# Side-chain replacements in a minibinder against Brucella ribonuclease H

The surface covered in this work was a patch of helices and loops on ribonuclease H from Brucella, an enzyme that cleaves the RNA strand of RNA–DNA hybrids. It mixed exposed hydrophobic side chains with polar and charged ones. The binder was a 77-residue minibinder.

Target sequence: MNVVSGRHYLIATDGSCIRNPGRGGWSYVKQLKEGDKLLRQGANARQSSGKVTTNIKMEMTAALKAVKGIVETETPVIIISDNLMLCKGMTEWLPGWKAKGWRRTTGALENSDLWKSLDAACEGKSVHWVWVKGHAGYQLNEMADTLARNAAEGKYPNGPDSVKAMYPHWFEDHIGEL

Starting binder sequence: QTIEEALRELGLEEVFENLDENAREYITFVYNNGGKSAALLRRIVRLAAESPEGEEEALRILSKLAKEIGSDASSSQ

Here is the predicted structure of the unmutated complex.
């Protein structure tokens, strides 16, 4: 799907983990657009709450945070991620996991709480997942990658306020103006 | 047994580390959730490293296993 002609969210998400497992960070860069016109842009990034996490947990957390605040049911939400497992899980595997009660052969599916949270956050919304190759020059993905790494290093103690102080040009709001 | 220990015993640490990051995460997920089979790990890592066609086949096998995680649920206490 190459064309979105109306109002939509375009969101790049990323996770980082300094050692995997280890200290991590997550990020998103969120745009509200009308066709090609940018209406609003912002970003968030935070260090993991715990000292030990994994890259996949941070990737899933980034996506969860990005979607959870969107209340519109009809506005398409396009999530761009370079994590293949997250994209495949949300588009291909999750229906089967739900049907089987979120179980694996020897017990509960790893990270099932995050998978369930993502499923719930997307419920009733128009969420679409797009995998992109990491480090391939996609501007939003490159910015999300930078933010997630810096967040894992503790550089954004106040979340979006810390990000805005460093990258003010990534925060724009054109709603209600020419 | 952790995937790191299994790879060391198999002599595949360097081969695994040279794989694409997405492939490494995928293999780790299936290993941890699919019963920690060293035989499967050896097969998938070697296949993924063998050629581009081998990597495609490895990813196809991994996707099938990920979808089927839980299909043979043994609910024994």
């Amino acid at each position: 799907m190459n064309v979105v002609s109306g109002r939509h969210y375009l969101i790049a998400t990323d996770g980082s983990c300094i050692r995997n497992p280890g200290r991590g960070g997550w990020s998103y860069v969120k745009q509200l657009k009308e066709g090609d016109k940018l209406l609003r842009q912002g970003a968030n990034a935070r260090q993991s709450s715990g000292k030990v996490t994994t890259n996949i947990k941070m990737e899933m957390t980034a996506a969860l945070k990005a979607v959870k605040g969107i209340v519109e049911t009809e506005t398409p939400v396009i999530i761009i991620s370079d994590n293949l497992m997250l994209c495949k899980g949300m588009t291909e595997w999750l229906p089967g996991w739900k049907a089987k009660g979120w179980r694996r052969t020897t017990g509960a599916l790893e990270n099932s709480d995050l998978w369930k949270s993502l499923d719930a956050a997307c419920e009733g919304k128009s969420v679409h997942w797009v995998w992109v190759k990491g480090h391939a020059g996609y501007q939003l993905n490159e910015m999300a990658d930078t933010l997630a790494r810096n967040a894992a290093e503790g550089k954004y103690p106040n979340g979006p306020d810390s990000v805005k102080a460093m990258y003010p040009h990534w925060f724009e709001d054109h709603i209600g103006e020419l | 047994q952790t995937i790191e220990e299994a790879l060391r015993e198999l002599g595949l640490e360097e081969v695994f580390e040279n794989l694409d990051e997405n492939a490494r995460e995928y293999i780790t997920f299936v290993y941890n959730n699919g019963g920690k089979s060293a035989a499967l790990l050896r097969r998938i890592v070697r296949l993924a490293a063998e050629s581009p066609e081998g990597e495609e086949e490895a990813l196809r096998i991994l996707s099938k296993l990920a979808k089927e995680i839980g299909s043979d649920a043994s609910s024994s206490q």

All structures and outcomes here came from structure prediction, and none was tested experimentally. The starting design could not be placed on the target with confidence. Each mutant was built on the best design so far and compared with it, and every replacement named is in the binder.

## Mutant 1: E21Q

With E21Q, in the binder's helix 3, computed binding went up. The binder now had a credible position on the target, with Q21 just brushing target N55. Glutamine keeps the size of glutamate but drops its negative charge, which may have made this part of the helix easier to accommodate, although so faint a contact did not explain the gain. Q21 was carried forward.

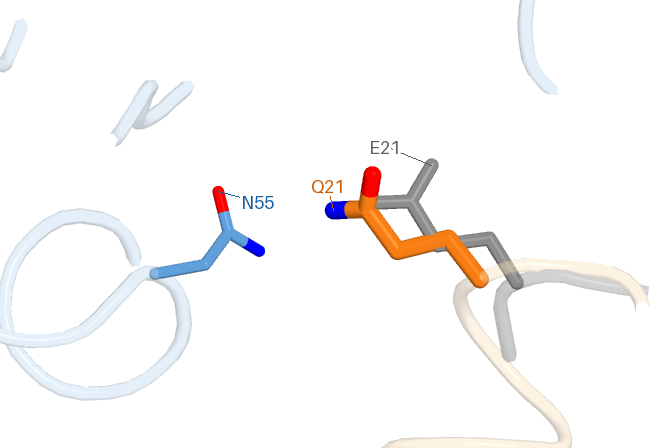
E21Q beside target N55, with the old side chain in gray, the new one in orange and target residues in blue. The close-ups each come from a single predicted structure, whose polar contacts are dashed; some don't hold up in repeat predictions, and the text doesn't count them.

## Mutant 2: F29Y and K67R

Predicted affinity decreased when F29Y in helix 3 was combined with K67R in helix 5. F29 had rested against target M85, W97 and L109, and K67 had lain along target W93; the mutant had no reliable placement. Tyrosine may have pushed a hydroxyl into greasy surroundings, or arginine's broader tip may have fitted poorly by the tryptophan. The two effects could not be separated, and both replacements were dropped.

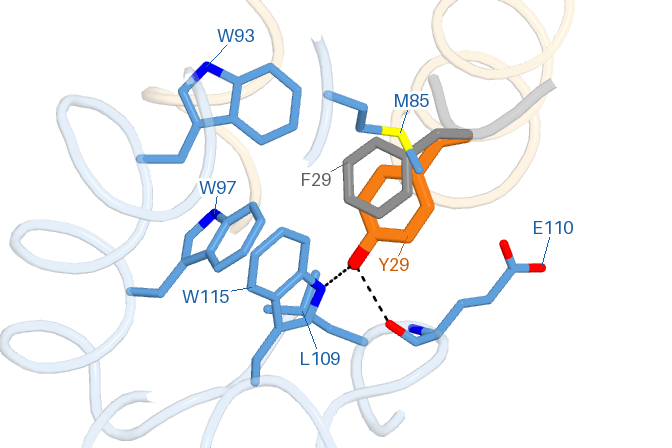
F29Y with target M85, W93, W97, L109, E110 and W115.

## Mutant 3: I69Q

The modelled interface deteriorated sharply with I69Q, in helix 5. The isoleucine had leaned on target R104 and L109, whereas with glutamine the binder's position became uncertain. A leucine and the aliphatic stem of an arginine offer a largely nonpolar surface, which probably suited an amide poorly. I69 stayed.

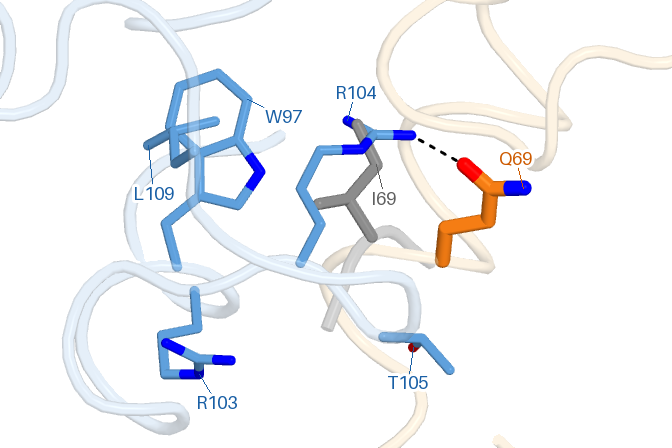
I69Q near target W97, R103, R104, T105 and L109.

## Mutant 4: E25D

E25D, in helix 3, lowered computed binding. E25 had hydrogen-bonded to target N55 and N83 and also lain against N55, but the mutant could not be docked convincingly. Aspartate carries the same charge on a chain one methylene shorter, so the likely problem was reach; it is also less favorable in a helix. The glutamate was retained.

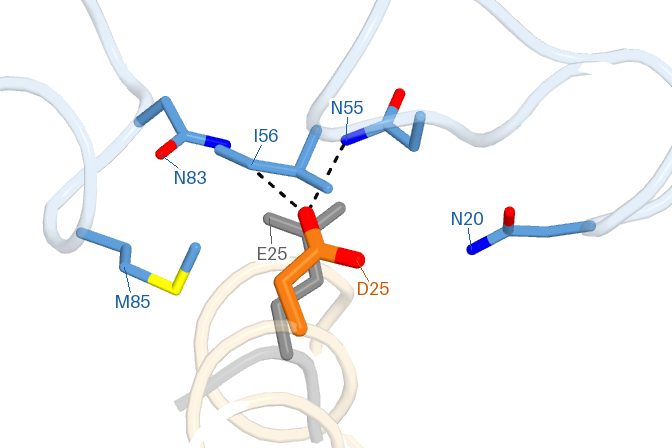
E25D with target N20, N55, I56, N83 and M85.

## Mutant 5: N33W

Placing N33W in helix 3 brought a large decrease in predicted affinity. N33 had made hydrogen bonds to target R104 and the backbone of target E110, while nestling against both residues and L109. No trustworthy complex emerged with tryptophan. The indole was presumably too bulky for this spot against the target's loop and could not reproduce the small amide's bonding, and it was discarded.

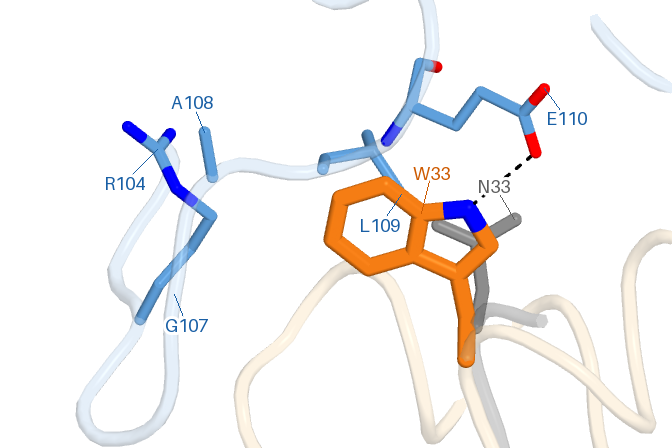
N33W beside target R104, G107, A108, L109 and E110.

## Mutant 6: L59I

For L59I, in helix 5, computed binding went down. L59 had touched target L84, and the isoleucine version lacked a well-defined binding position. The two side chains are equally large and similarly hydrophobic, which suggested that shape mattered: branching next to the backbone may have spoiled the fit or strained the helix. L59 was kept.

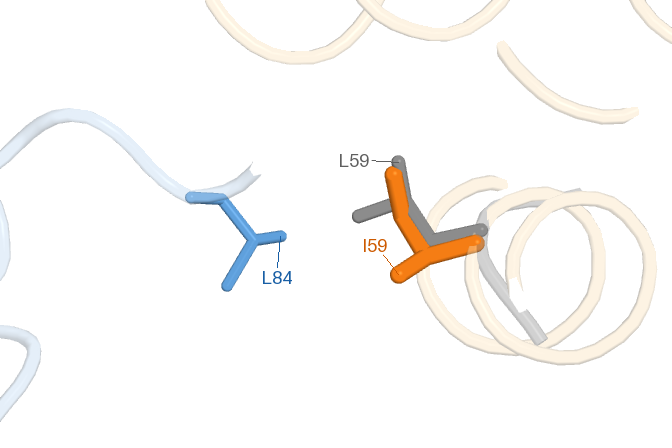
L59I and target L84.

## Mutant 7: S63R

Predicted affinity fell steeply with S63R, also in helix 5. The serine had formed a hydrogen bond with target W93, and with arginine the model no longer settled on a binding arrangement. A long side chain probably found too little room where a short hydroxyl had reached the target, and its charge may have clashed with nearby target K88. The replacement was dropped.

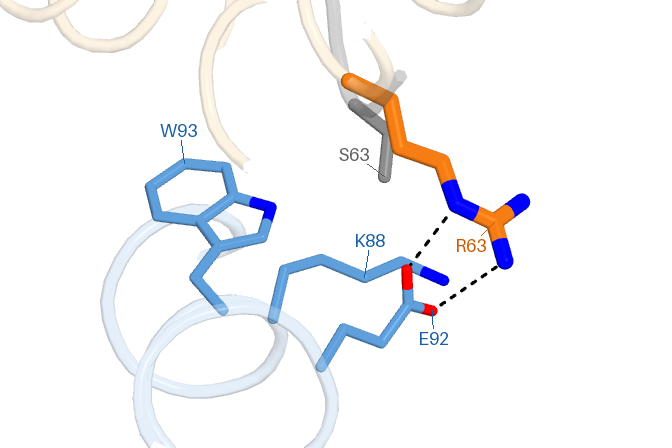
S63R near target K88, E92 and W93.

## Mutant 8: S63E

The opposite charge at the same position, S63E, made the modelled interface deteriorate too, though less severely. Again the serine's bond to target W93 gave way to an uncertain placement. Since both charges fared worse than serine, side-chain size or loss of the hydroxyl seemed a better explanation than the sign of the charge. S63 remained.

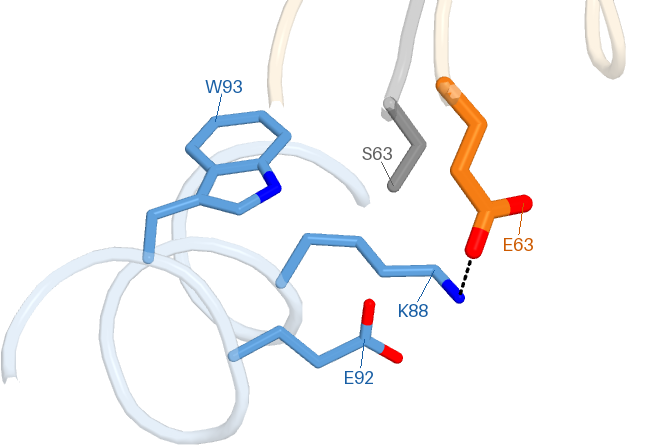
S63E near target K88, E92 and W93.

## Mutant 9: Y26I

With Y26I, in helix 3, computed binding went up by a wide margin. The tyrosine had contacted target L84 and W93; isoleucine kept both and added target M85. Elsewhere, the backbone of binder N32 lost its hydrogen bond to target R104. A compact, fully nonpolar side chain apparently fitted this hydrophobic cluster better than a long ring tipped with a hydroxyl. The mutant, carrying Q21 and I26, became the best design so far.

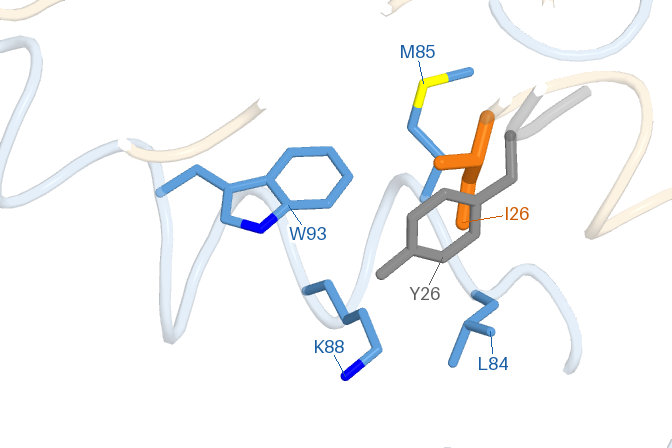
Y26I with target L84, M85, K88 and W93.

## Mutant 10: G70A

G70A, in the loop after helix 5, left predicted affinity essentially unchanged. Glycine had only grazed target K100, R103 and R104, while alanine sat against target W97. Meanwhile the backbone of binder S63 lost its hydrogen bond to target W93. The new methyl contact and the lost bond may have offset each other, and G70 was retained.

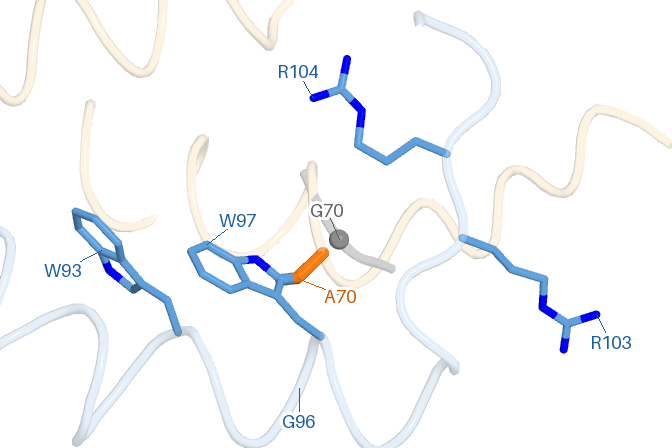
G70A with target W93, G96, W97, R103 and R104.

## Mutant 11: S71L

Computed binding held about level with S71L, one residue further along the loop. Leucine turned the serine's glancing touch on target K100 into real packing, but binder N33 stopped resting against target R104. Covering a flexible, exposed lysine probably buried too little nonpolar surface to matter. The leucine was not adopted.

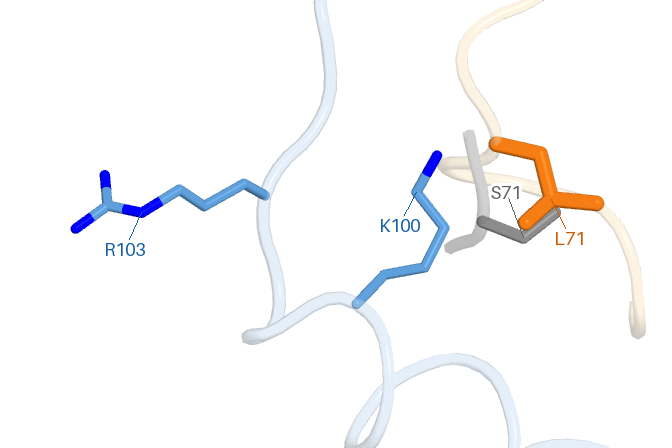
S71L beside target K100 and R103.

## Mutant 12: N22Q

The modelled interface deteriorated with N22Q, in helix 3. N22 had hydrogen-bonded to the backbone of target D82 and L84 and lain against L84. Glutamine kept the L84 interactions and also touched target N83, but the D82 bond disappeared, as did the bond from binder N33 to target R104. Backbone partners have little freedom to move, so the extra methylene likely carried the amide out of register. N22 stayed.

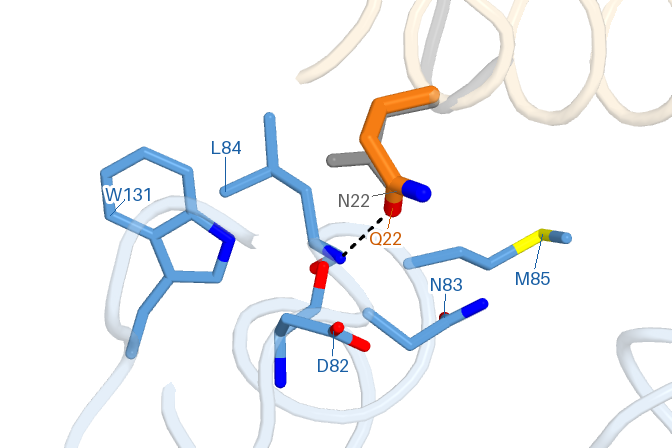
N22Q with target D82, N83, L84, M85 and W131.

## Mutant 13: R60E and I69L

Together, R60E and I69L in helix 5 increased predicted affinity. Position 60 had no consistent target contact as either residue. I69 had leaned on target L109, whereas L69 used its backbone to hydrogen-bond to target R104. Binder E68 gained a salt bridge with target K100, and binder G70 a backbone-to-backbone hydrogen bond with target R103, while binder N33 gave up its side-chain bond and packing with R104.

Leucine, nonpolar like isoleucine but unbranched near the backbone, may have let the helix end settle against the target's loop. R60E may instead have helped by making the binder more negative opposite a basic surface. Neither was tested alone, so neither could take the credit, and both were carried forward.

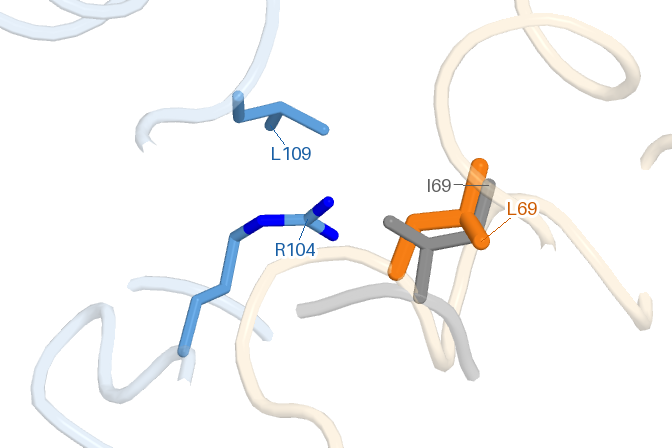
I69L with target R104 and L109.

## Mutant 14: S63E

Made on this updated binder, S63E sent computed binding far down. S63 had hydrogen-bonded to target E92 and W93, and had also engaged W93 through its backbone and by packing. Glutamate still touched W93 and formed a salt bridge with target K88, but those hydrogen bonds were gone. Binder Q21 gained a bond to target N55, while binder F29 lost contact with W93 and binder E68 lost its salt bridge to K100.

The new ion pair evidently did not repay these losses. As with the earlier replacements here, the position seemed to need a small hydroxyl, and serine was kept.

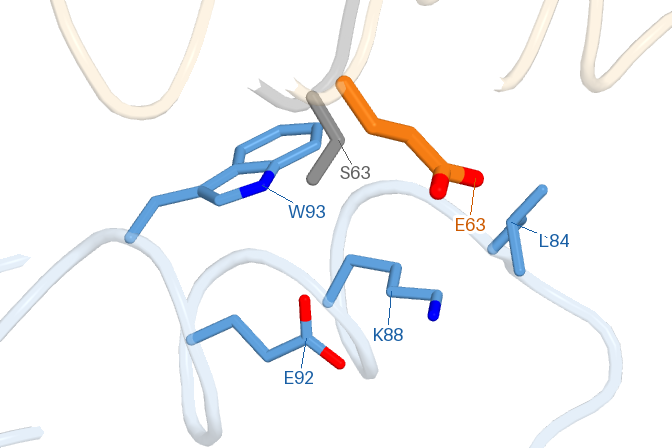
S63E with target L84, K88, E92 and W93.

## Mutant 15: N22W and A73H

A large drop in predicted affinity followed N22W in helix 3 together with A73H in the loop after helix 5. W22 touched only target L84, forfeiting the asparagine's bonds to the D82 and L84 backbone and its contact with N83. A73 had made no lasting contact, and H73 merely skimmed target R103 and T105. Binder L59 gained contact with target K88, but binder I26 left L84 and binder G70 lost its backbone bond to R103.

Losing the asparagine's bonds was a plausible cause, consistent with N22Q, though the histidine could also have contributed. Neither replacement was kept.

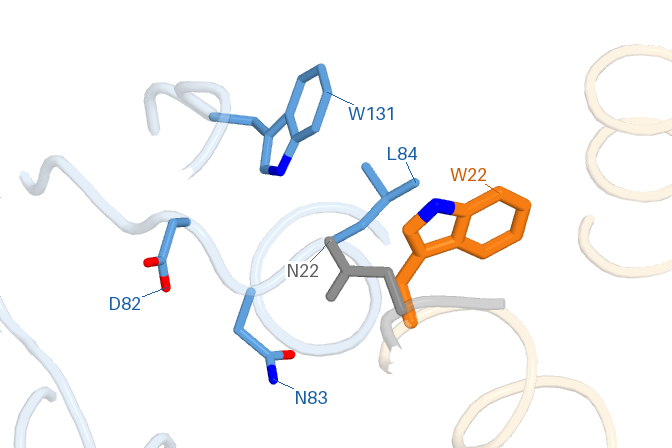
N22W with target D82, N83, L84 and W131.

## Mutant 16: L69P

L69P, in helix 5, caused the modelled interface to deteriorate greatly. Proline pressed against target R104 but lacked leucine's backbone hydrogen bond to it. Binder G70 lost its bond to target R103 and binder S71 its contact with target K100, although binder N33 gained packing with R104 and a backbone bond to target T106. Proline has no amide hydrogen and restricts the backbone, so it probably distorted the segment that paired with the target's loop. L69 was retained.

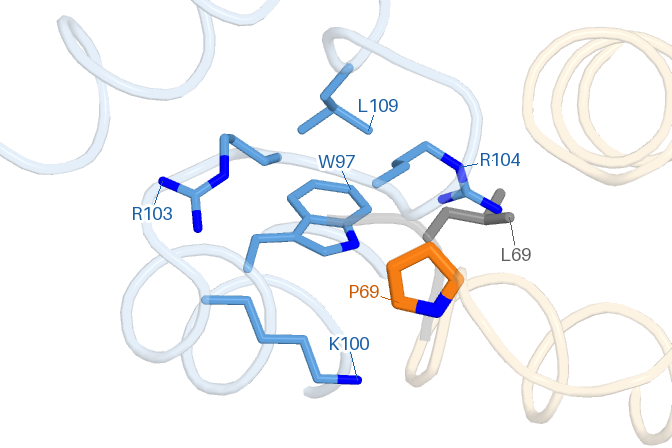
L69P with target W97, K100, R103, R104 and L109.

## The resulting design

The best design overall was mutant 13, carrying E21Q, Y26I, R60E and I69L. Its computed binding was far above that of the start, and its interface was predicted with confidence.

Final binder sequence: QTIEEALRELGLEEVFENLDQNAREIITFVYNNGGKSAALLRRIVRLAAESPEGEEEALEILSKLAKELGSDASSSQ

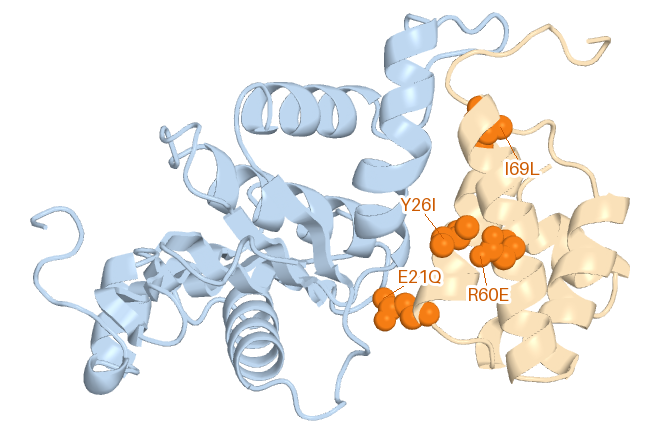
The whole final complex, with the target in pale blue, the binder in pale orange and side chains that differ from the start as orange spheres.

## What the predictions favored on this target

The predictions favored well-fitted nonpolar side chains over the target's L84, M85, W93, W97 and L109. Binder I26 and F29 covered this patch, supported by L59, A66 and the stem of K67. Isoleucine did much better than tyrosine at 26, while leucine did better than isoleucine at 59.

Around that core, they favored polar side chains of the right length: binder N22 for the backbone of target D82 and L84, E25 for target N55 and N83, S63 for target E92 and W93, and N33 for the backbone of target E110, a residue that binder N32 also bonded. Glutamine was preferred to glutamate at binder position 21.

The target's basic stretch from K100 to T105 was held by binder E68 through a salt bridge, and by L69, G70 and D72 largely through backbone hydrogen bonds. Position 69 did best with a nonpolar residue that left the backbone free to bond, its leucine having been tested only alongside E60.

The predictions argued against lengthening N22, shortening E25, putting a bulky ring at 33, placing long charged residues at 63, and using glutamine or proline at 69. Extra nonpolar contact at 70 or 71 brought no computed gain, and the new salt bridge from position 63 did not make up for the hydrogen bonds it displaced.